# Designing a minibinder against a Eubacteriales head-tail connector protein

A methionine stands out from a helix of the head-tail connector protein from Eubacteriales, offering a flexible, nonpolar side chain among charged neighbours. This protein is the target, and the binder is a 78-residue minibinder. All structures and binding outcomes described here come from computation, not measurement.

Target sequence: MRISDVTPGTVAEYARLPEGSYTEMELRGIMAAARQYIEGYTGIKQYPENPEGPALDDYEDLTLAYLILCQDLYDNRSTQQDNAAVNRTLDTILGMHGRNLVCG

Starting binder sequence: SPPGLSEEELKEIVKKEGVSKVMEVLKNKGWSNITMEEEDNLYEIVAENKKYILTIYIFYYPDKDEYLLFFDEEPKNQ

Backbone model:
Amino acid sequence: MRISDVTPGTVAEYARLPEGSYTEMELRGIMAAARQYIEGYTGIKQYPENPEGPALDDYEDLTLAYLILCQDLYDNRSTQQDNAAVNRTLDTILGMHGRNLVCG
Amino acid sequence: SPPGLSEEELKEIVKKEGVSKVMEVLKNKGWSNITMEEEDNLYEIVAENKKYILTIYIFYYPDKDEYLLFFDEEPKNQ
């Protein structure tokens, strides 16, 4: 699954959100926030200017990071709470795609 | 963020003049077909130009009196 395949319904299923506890507009906003965060962290764009350059959709492990981040942003949408347990998996995946990642 | 649209400038405009002022700013920057939907503390503004569909999400946090803005700029398909 690529990031572009994710819908508000995909996010709701992943985060196990109760029916009626969210709106599609709310999830679309959260999805945009998560995408923008991943783009800033990795330096990889959803829509790169250079079509031969890397795009978010090239990395399916980023889709898991995206869903985790969407869930985290949803859980903290009205407060700024700590989320230490989820951040470890997120940090590991994003670390593989960081701007300064050096391969040995 | 799209060219010519600073997040910090838009956040300042929202705080001082309100969310609907963003629609005027977009029009002055050459965007068209501008619409806005509002739910409680969330605004979704959609606009387009020749190349892109732009969506701006504005989250308001009343406890802190803060706004966060996020952008989705999708190329139009041919």
């Amino acid at each position: 699954m690529r990031i572009s395949d994710v819908t508000p319904g995909t996010v709701a299923e992943y985060a196990r959100l109760p029916e009626g506890s969210y709106t599609e507009m709310e999830l679309r906003g959260i999805m945009a926030a998560a995408r923008q965060y991943i783009e800033g962290y990795t330096g990889i764009k959803q829509y790169p200017e250079n079509p031969e350059g890397p795009a978010l959709d090239d990395y399916e492990d980023l889709t898991l990071a995206y869903l985790i981040l969407c869930q985290d942003l949803y859980d903290n949408r009205s407060t700024q709470q700590d989320n230490a347990a989820v951040n470890r998996t997120l940090d590991t995946i994003l670390g593989m795609h960081g701007r300064n990642l050096v391969c040995g | 963020s799209p060219p010519g649209l600073s997040e910090e400038e838009l956040k300042e405009i929202v705080k001082k003049e309100g969310v609907s002022k963003v629609m005027e700013v977009l029009k002055n920057k050459g965007w068209s077909n501008i619409t806005m939907e509002e739910e409680d503390n969330l605004y979704e503004i959609v606009a387009e130009n020749k190349k892109y569909i732009l969506t701006i999400y504005i989250f308001y946090y009343p406890d802190k009196d803060e706004y966060l803005l996020f952008f989705d700029e999708e190329p139009k398909n041919q």

In the starting model, four binder strands meet the target. Binder residues Glu39, Leu42 and Glu44 gather around the methionine, target Met25, while binder Tyr57, Phe59 and Phe70 cover the stretch from target Arg28 to Gln36. Farther along, binder Asp72 pairs with target Arg35, and binder Glu74 and Pro75 rest on target Tyr47. Each trial makes a swap in the parent, meaning the best design so far, and is judged against it.

Trial 1. The swap p.Glu39Trp is predicted to impair binding severely. In the parent, Glu39 on the first strand hydrogen-bonds to target Thr23 and lies against both Thr23 and Met25. Tryptophan replaces a hydrogen-bond acceptor with a bulky ring system that may not fit there. The variant cannot be placed reliably on the target, and the parent stays.

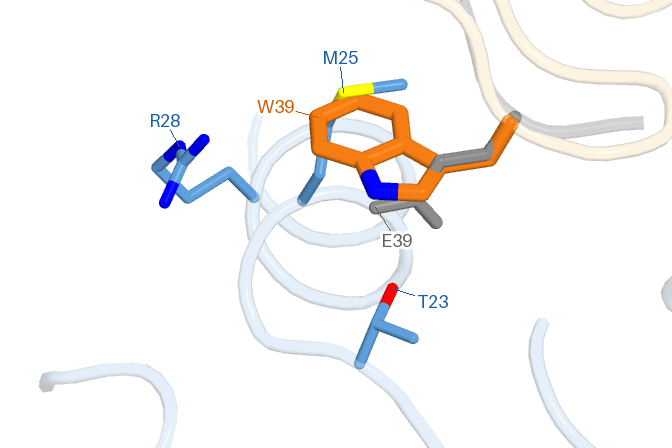
The p.Glu39Trp variant is laid onto the earlier design's pose near target Thr23, Met25 and Arg28, with the old side chain gray, the new one orange and target residues blue. These views use one predicted model apiece and draw its polar contacts as dashes; some don't hold up in repeat predictions, and the text doesn't count them.

Trial 2. With p.Phe70Ile, predicted binding is essentially unchanged. Phe70, on the fourth strand, covers target Ala32, Ala33 and Gln36, and isoleucine reaches the same residues. This suggests that the alanine patch can be served by a nonpolar side chain without an aromatic ring. As nothing is gained, Phe70 is retained.

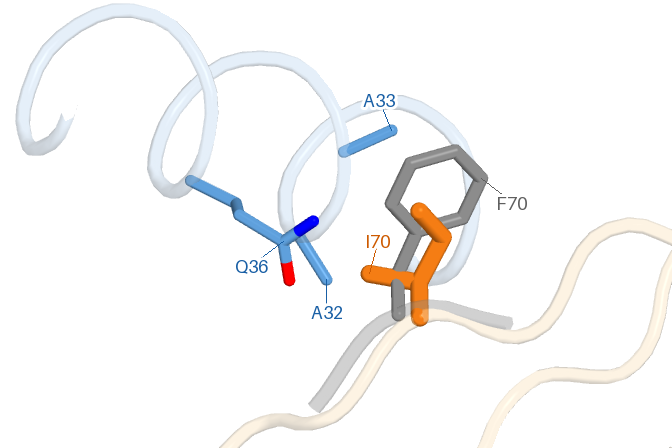
The swap p.Phe70Ile is shown with target Ala32, Ala33 and Gln36.

Trial 3. The p.Leu42Met variant is a poorer predicted binder. Leu42, on the second strand, sits against target Met25 and Glu26. Methionine is also nonpolar, but longer, unbranched and more flexible, so it may fill this space less snugly. That remains an inference, because the variant's position on the target is uncertain. The swap is dropped.

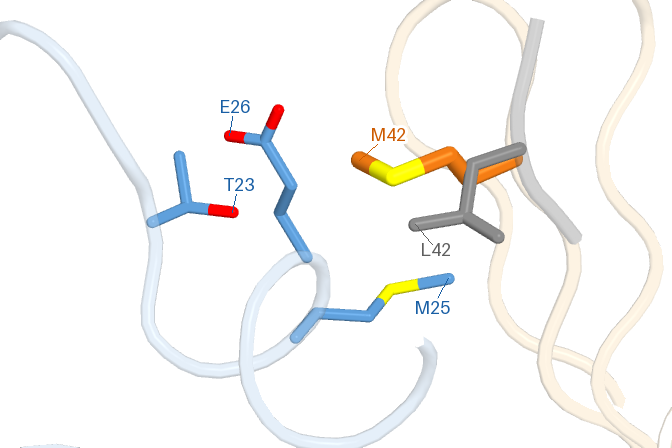
Target Thr23, Met25 and Glu26 accompany the swap p.Leu42Met.

Trial 4. At the same position, p.Leu42Phe is predicted to diminish binding greatly. Leucine's fit against target Met25 and Glu26 gives way to a complex with no dependable arrangement. Since both a flexible chain and a rigid ring fare worse, leucine's compact, branched shape probably matters beyond its nonpolar character. Leu42 stays.

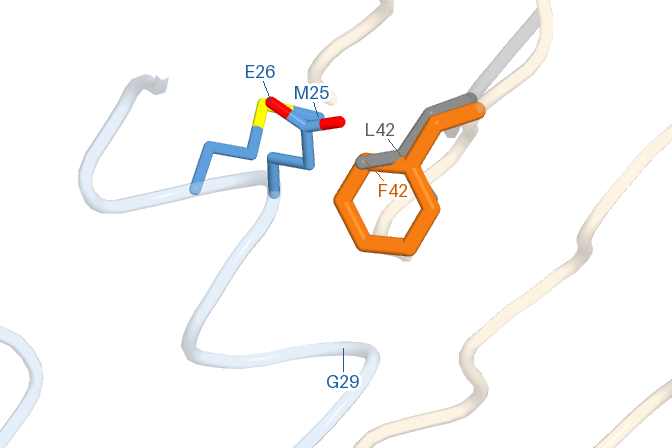
The swap p.Leu42Phe appears beside target Met25, Glu26 and Gly29.

Trial 5. Introducing p.Glu37Leu is predicted to impair binding. Glu37, on the first strand, only grazes target Met25, whereas leucine settles against it. Pairing leucine with methionine is chemically reasonable, and the contacts do not explain the setback. An added contact does not guarantee a better design, and the swap is discarded.

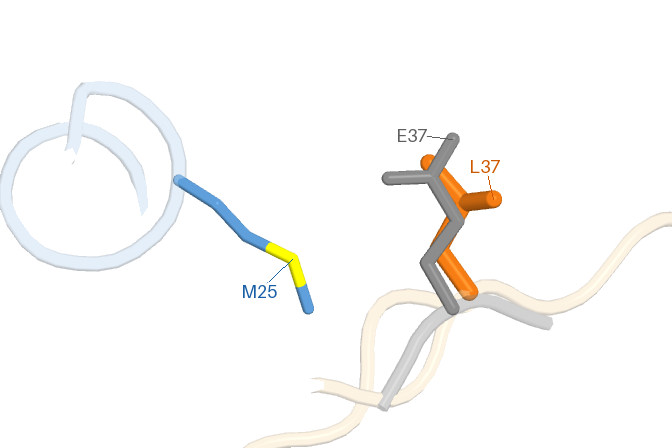
The swap p.Glu37Leu is drawn with target Met25.

Trial 6. The swap p.Phe71Leu gives a poorer predicted binder. Phe71, on the fourth strand, hydrogen-bonds to target Gln36 through its backbone. Leucine has the same backbone groups, yet the variant finds no well-defined placement. The ring may help hold the strand in position for that bond. The parent is kept.

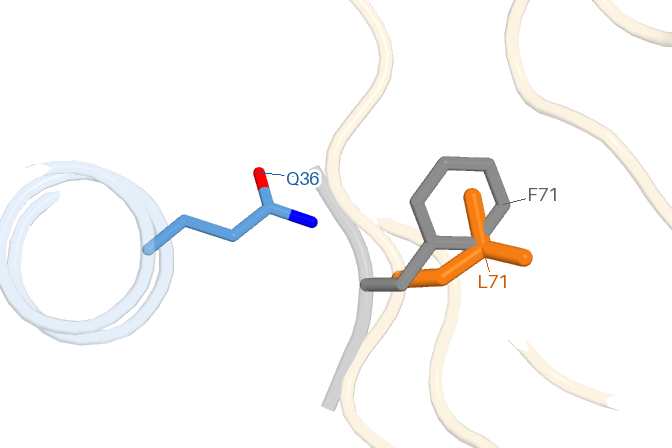
The swap p.Phe71Leu is shown near target Gln36.

Trial 7. Placing p.Phe70Leu in the fourth strand is predicted to diminish binding. Leucine still covers target Ala32 and Ala33 but loses the contact with Gln36 that phenylalanine and isoleucine both make. Leucine and isoleucine are the same size, so shape is the likelier cause. Isoleucine branches closer to the backbone and, like phenylalanine, generally suits strands better. Phe70 remains.

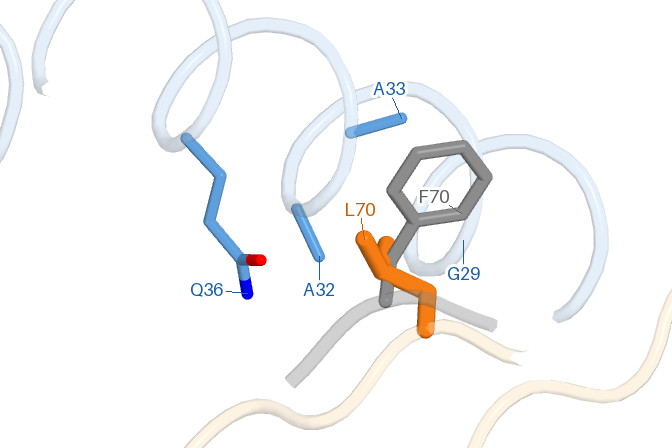
Target Gly29, Ala32, Ala33 and Gln36 are drawn around the swap p.Phe70Leu.

Trial 8. The p.Glu39Ser variant is a much poorer predicted binder. Serine can form hydrogen bonds, but is probably too short to reproduce glutamate's bond to target Thr23 and its contact with Met25. No trustworthy complex emerges. Taken with the tryptophan result, this suggests that the position needs both reach and a suitable polar tip. Glu39 is kept.

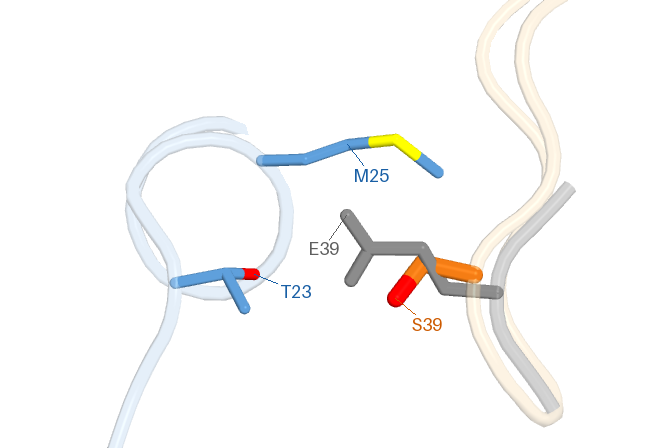
The swap p.Glu39Ser appears with target Thr23 and Met25.

Trial 9. The swap p.Asp63Trp is predicted to improve binding. Asp63 lies in a binder loop and makes no lasting contact with the target. Tryptophan reaches target Thr79 and Gln80, in a loop beyond the original interface. Its broad ring can lie against the carbon portions of these polar residues, and the added buried surface plausibly accounts for the gain. This variant becomes the parent.

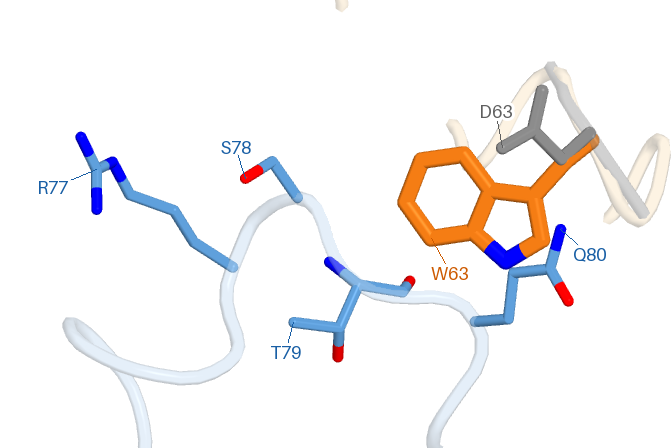
The swap p.Asp63Trp is shown beside target Arg77, Ser78, Thr79 and Gln80.

Trial 10. Made in the parent carrying Trp63, p.Leu42Phe is predicted to impair binding severely. Phenylalanine keeps leucine's contact with target Glu26 but loses Met25. Elsewhere, binder Tyr61 comes to rest on target Arg77, which evidently does not compensate. The result agrees with the earlier swaps here and points to the fit between leucine and Met25 as important. The swap is rejected.

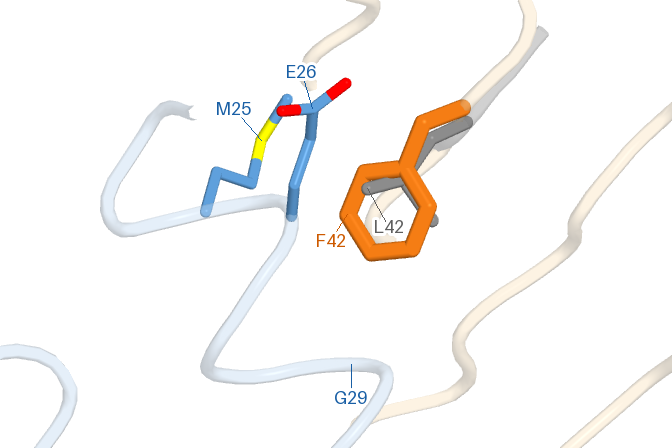
The swap p.Leu42Phe is drawn with target Met25, Glu26 and Gly29.

Trial 11. The swap p.Pro3Arg leaves predicted binding about level. This position is in a loop near the binder's amino terminus, and neither proline nor arginine engages the target consistently. The added positive charge appears to have no partner, so the neutral outcome is understandable. Pro3 stays.

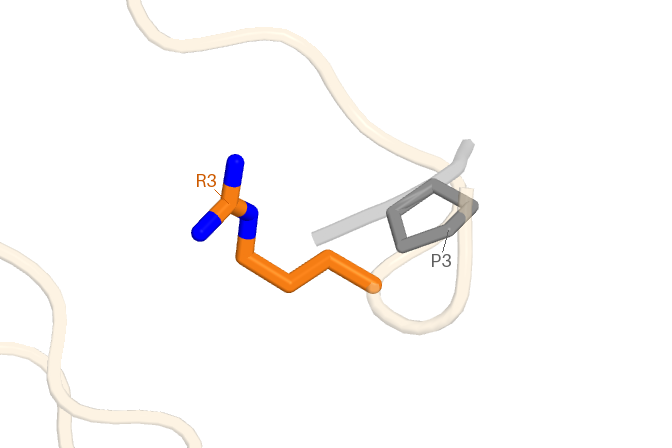
The swap p.Pro3Arg is shown with the old binder laid onto the new pose and no target residue close enough to draw.

Trial 12. With p.Glu38Trp, the design is a far poorer predicted binder. Glu38, on the first strand, merely brushes target Met25, and tryptophan does no more despite its size. Meanwhile, binder Leu42 loses its contact with target Glu26. The large ring may disturb the way the neighbouring strands sit on the target while adding nothing useful itself. The parent is unchanged.

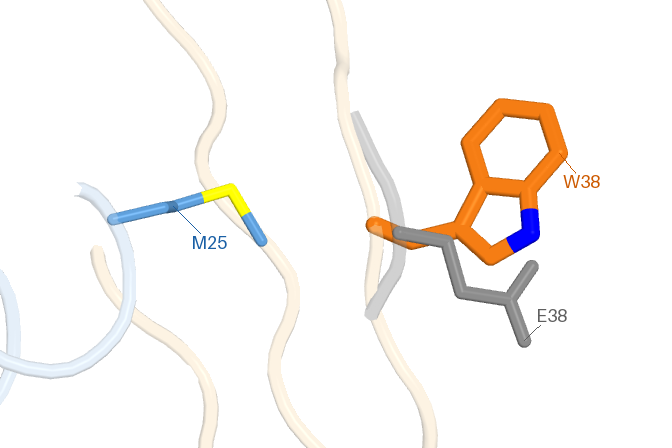
Target Met25 is drawn beside the swap p.Glu38Trp.

Trial 13. The swap p.Glu44Leu is predicted to diminish binding sharply. Glu44, on the second strand, lies against target Met25 and forms a salt bridge with target Arg28. Leucine might suit the methionine but cannot pair with the arginine, and the variant has no convincing placement. Loss of the charge pair is the likely cause, and Glu44 is retained.

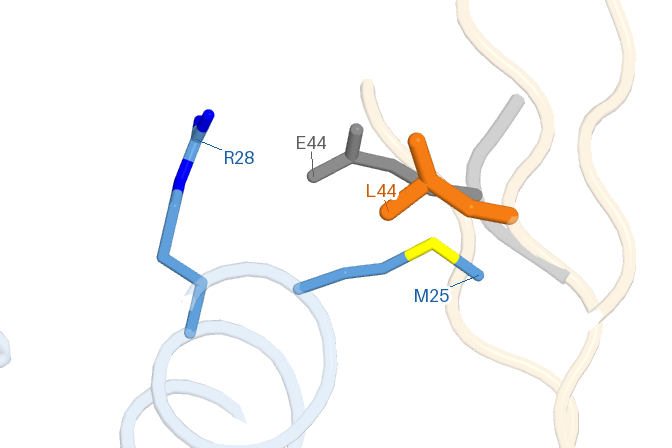
The swap p.Glu44Leu appears with target Met25 and Arg28.

Trial 14. Predicted binding is much the same after p.Ser20Glu. The position belongs to the binder's second helix, where neither serine nor glutamate keeps in contact with the target. A negative charge away from the interface seems tolerated here but brings no benefit, so it is not carried forward.

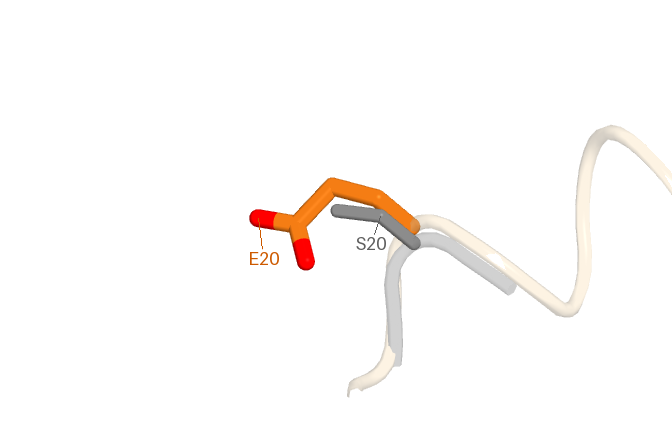
The swap p.Ser20Glu is shown with no target residue near enough to include.

Trial 15. The swap p.Phe59Val is predicted to impair binding greatly. Phe59, on the third strand, lies over target Gly29. Because glycine has no side chain, it leaves an open patch on the helix that a flat ring can cover closely. Valine makes no stable contact with the target, presumably because it is too short to span the gap. Phe59 stays.

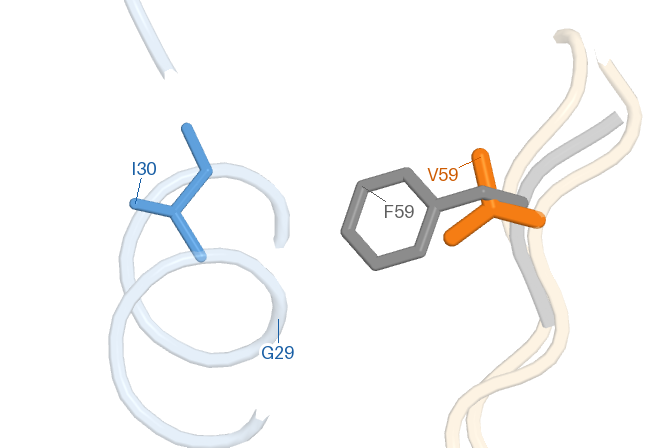
The swap p.Phe59Val is drawn near target Gly29 and Ile30.

Trial 16. The p.Glu74Phe variant is a poorer predicted binder. At this fourth-strand position, glutamate and phenylalanine both rest on target Tyr47. Aromatic rings often pair well, but here the contacts reveal neither an advantage nor a reason for the decline. The parent keeps Glu74.

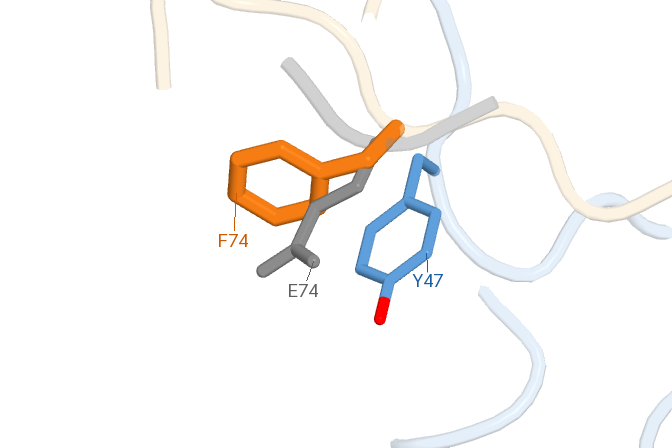
Target Tyr47 accompanies the swap p.Glu74Phe.

Trial 17. The swap p.Leu68Glu is predicted to boost binding. Neither leucine nor glutamate at this fourth-strand position touches the target steadily, but binder Phe59 gains a contact with target Arg77. The effect therefore seems indirect. The new side chain may subtly shift the sheet or its seating on the target, though the contacts do not establish how. The swap is kept.

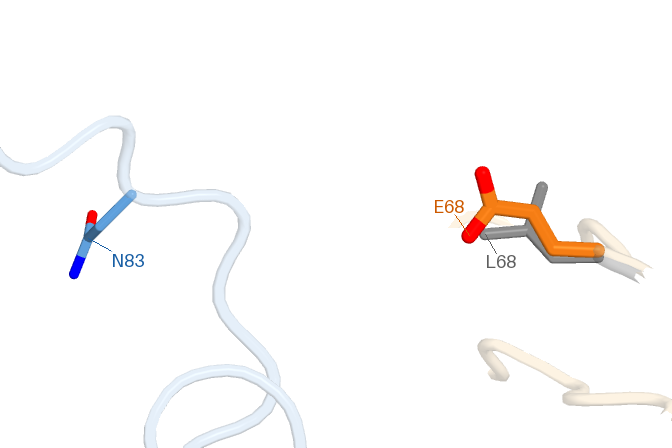
The swap p.Leu68Glu is shown with target Asn83.

The best design overall carries p.Asp63Trp/p.Leu68Glu. It is a far better predicted binder than the starting design, and its interface is modelled with confidence.

Final binder sequence: SPPGLSEEELKEIVKKEGVSKVMEVLKNKGWSNITMEEEDNLYEIVAENKKYILTIYIFYYPWKDEYELFFDEEPKNQ

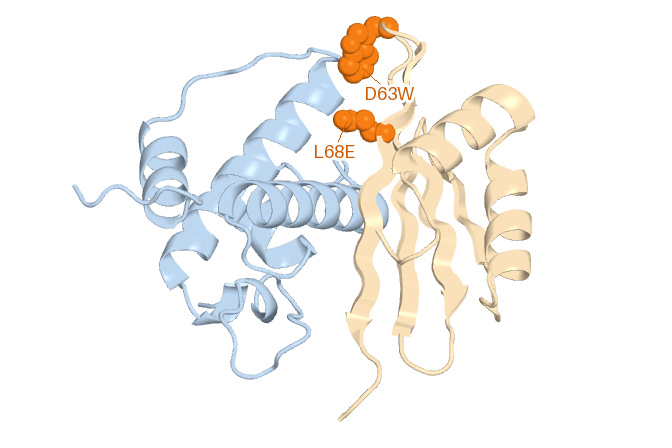
The whole final complex is shown with the target pale blue, the binder pale orange and the side chains that differ from the start as orange spheres.

Most of the original contacts persist in this model, although binder Phe70 no longer reaches target Gln36, so that contact appears dispensable. The interface also extends toward a later target segment. Binder Trp63 now lies against target Gln80 and Gln81, binder Lys64 forms a salt bridge with target Asp82, and the backbone of binder Asp40 hydrogen-bonds to target Arg77. Binder Phe59 touches target Ile30 as well as Gly29 and Arg77.

Around target Met25, the predictions favor a compact leucine at binder position 42, flanked by glutamates at 39 and 44 that partner target Thr23 and Arg28. Along the target helix, they favor an aromatic ring at binder position 59 over Gly29, phenylalanine or isoleucine at 70 over the alanines, and phenylalanine at 71, whose backbone bonds to Gln36. Binder Tyr57, Asp72 and Pro75 also contribute contacts, though no swap tests them. Toward the target loop containing Gln80, the predictions favor tryptophan at binder position 63, with glutamate at 68 apparently helping indirectly.

The predictions weigh against replacing Leu42 with methionine or phenylalanine, shrinking Phe59, or putting leucine at 70 or 71. They also disfavor trading the binder's glutamates at 37, 38, 39, 44 and 74 for the nonpolar side chains tried, or shortening Glu39 to serine, even where a replacement keeps or adds a contact.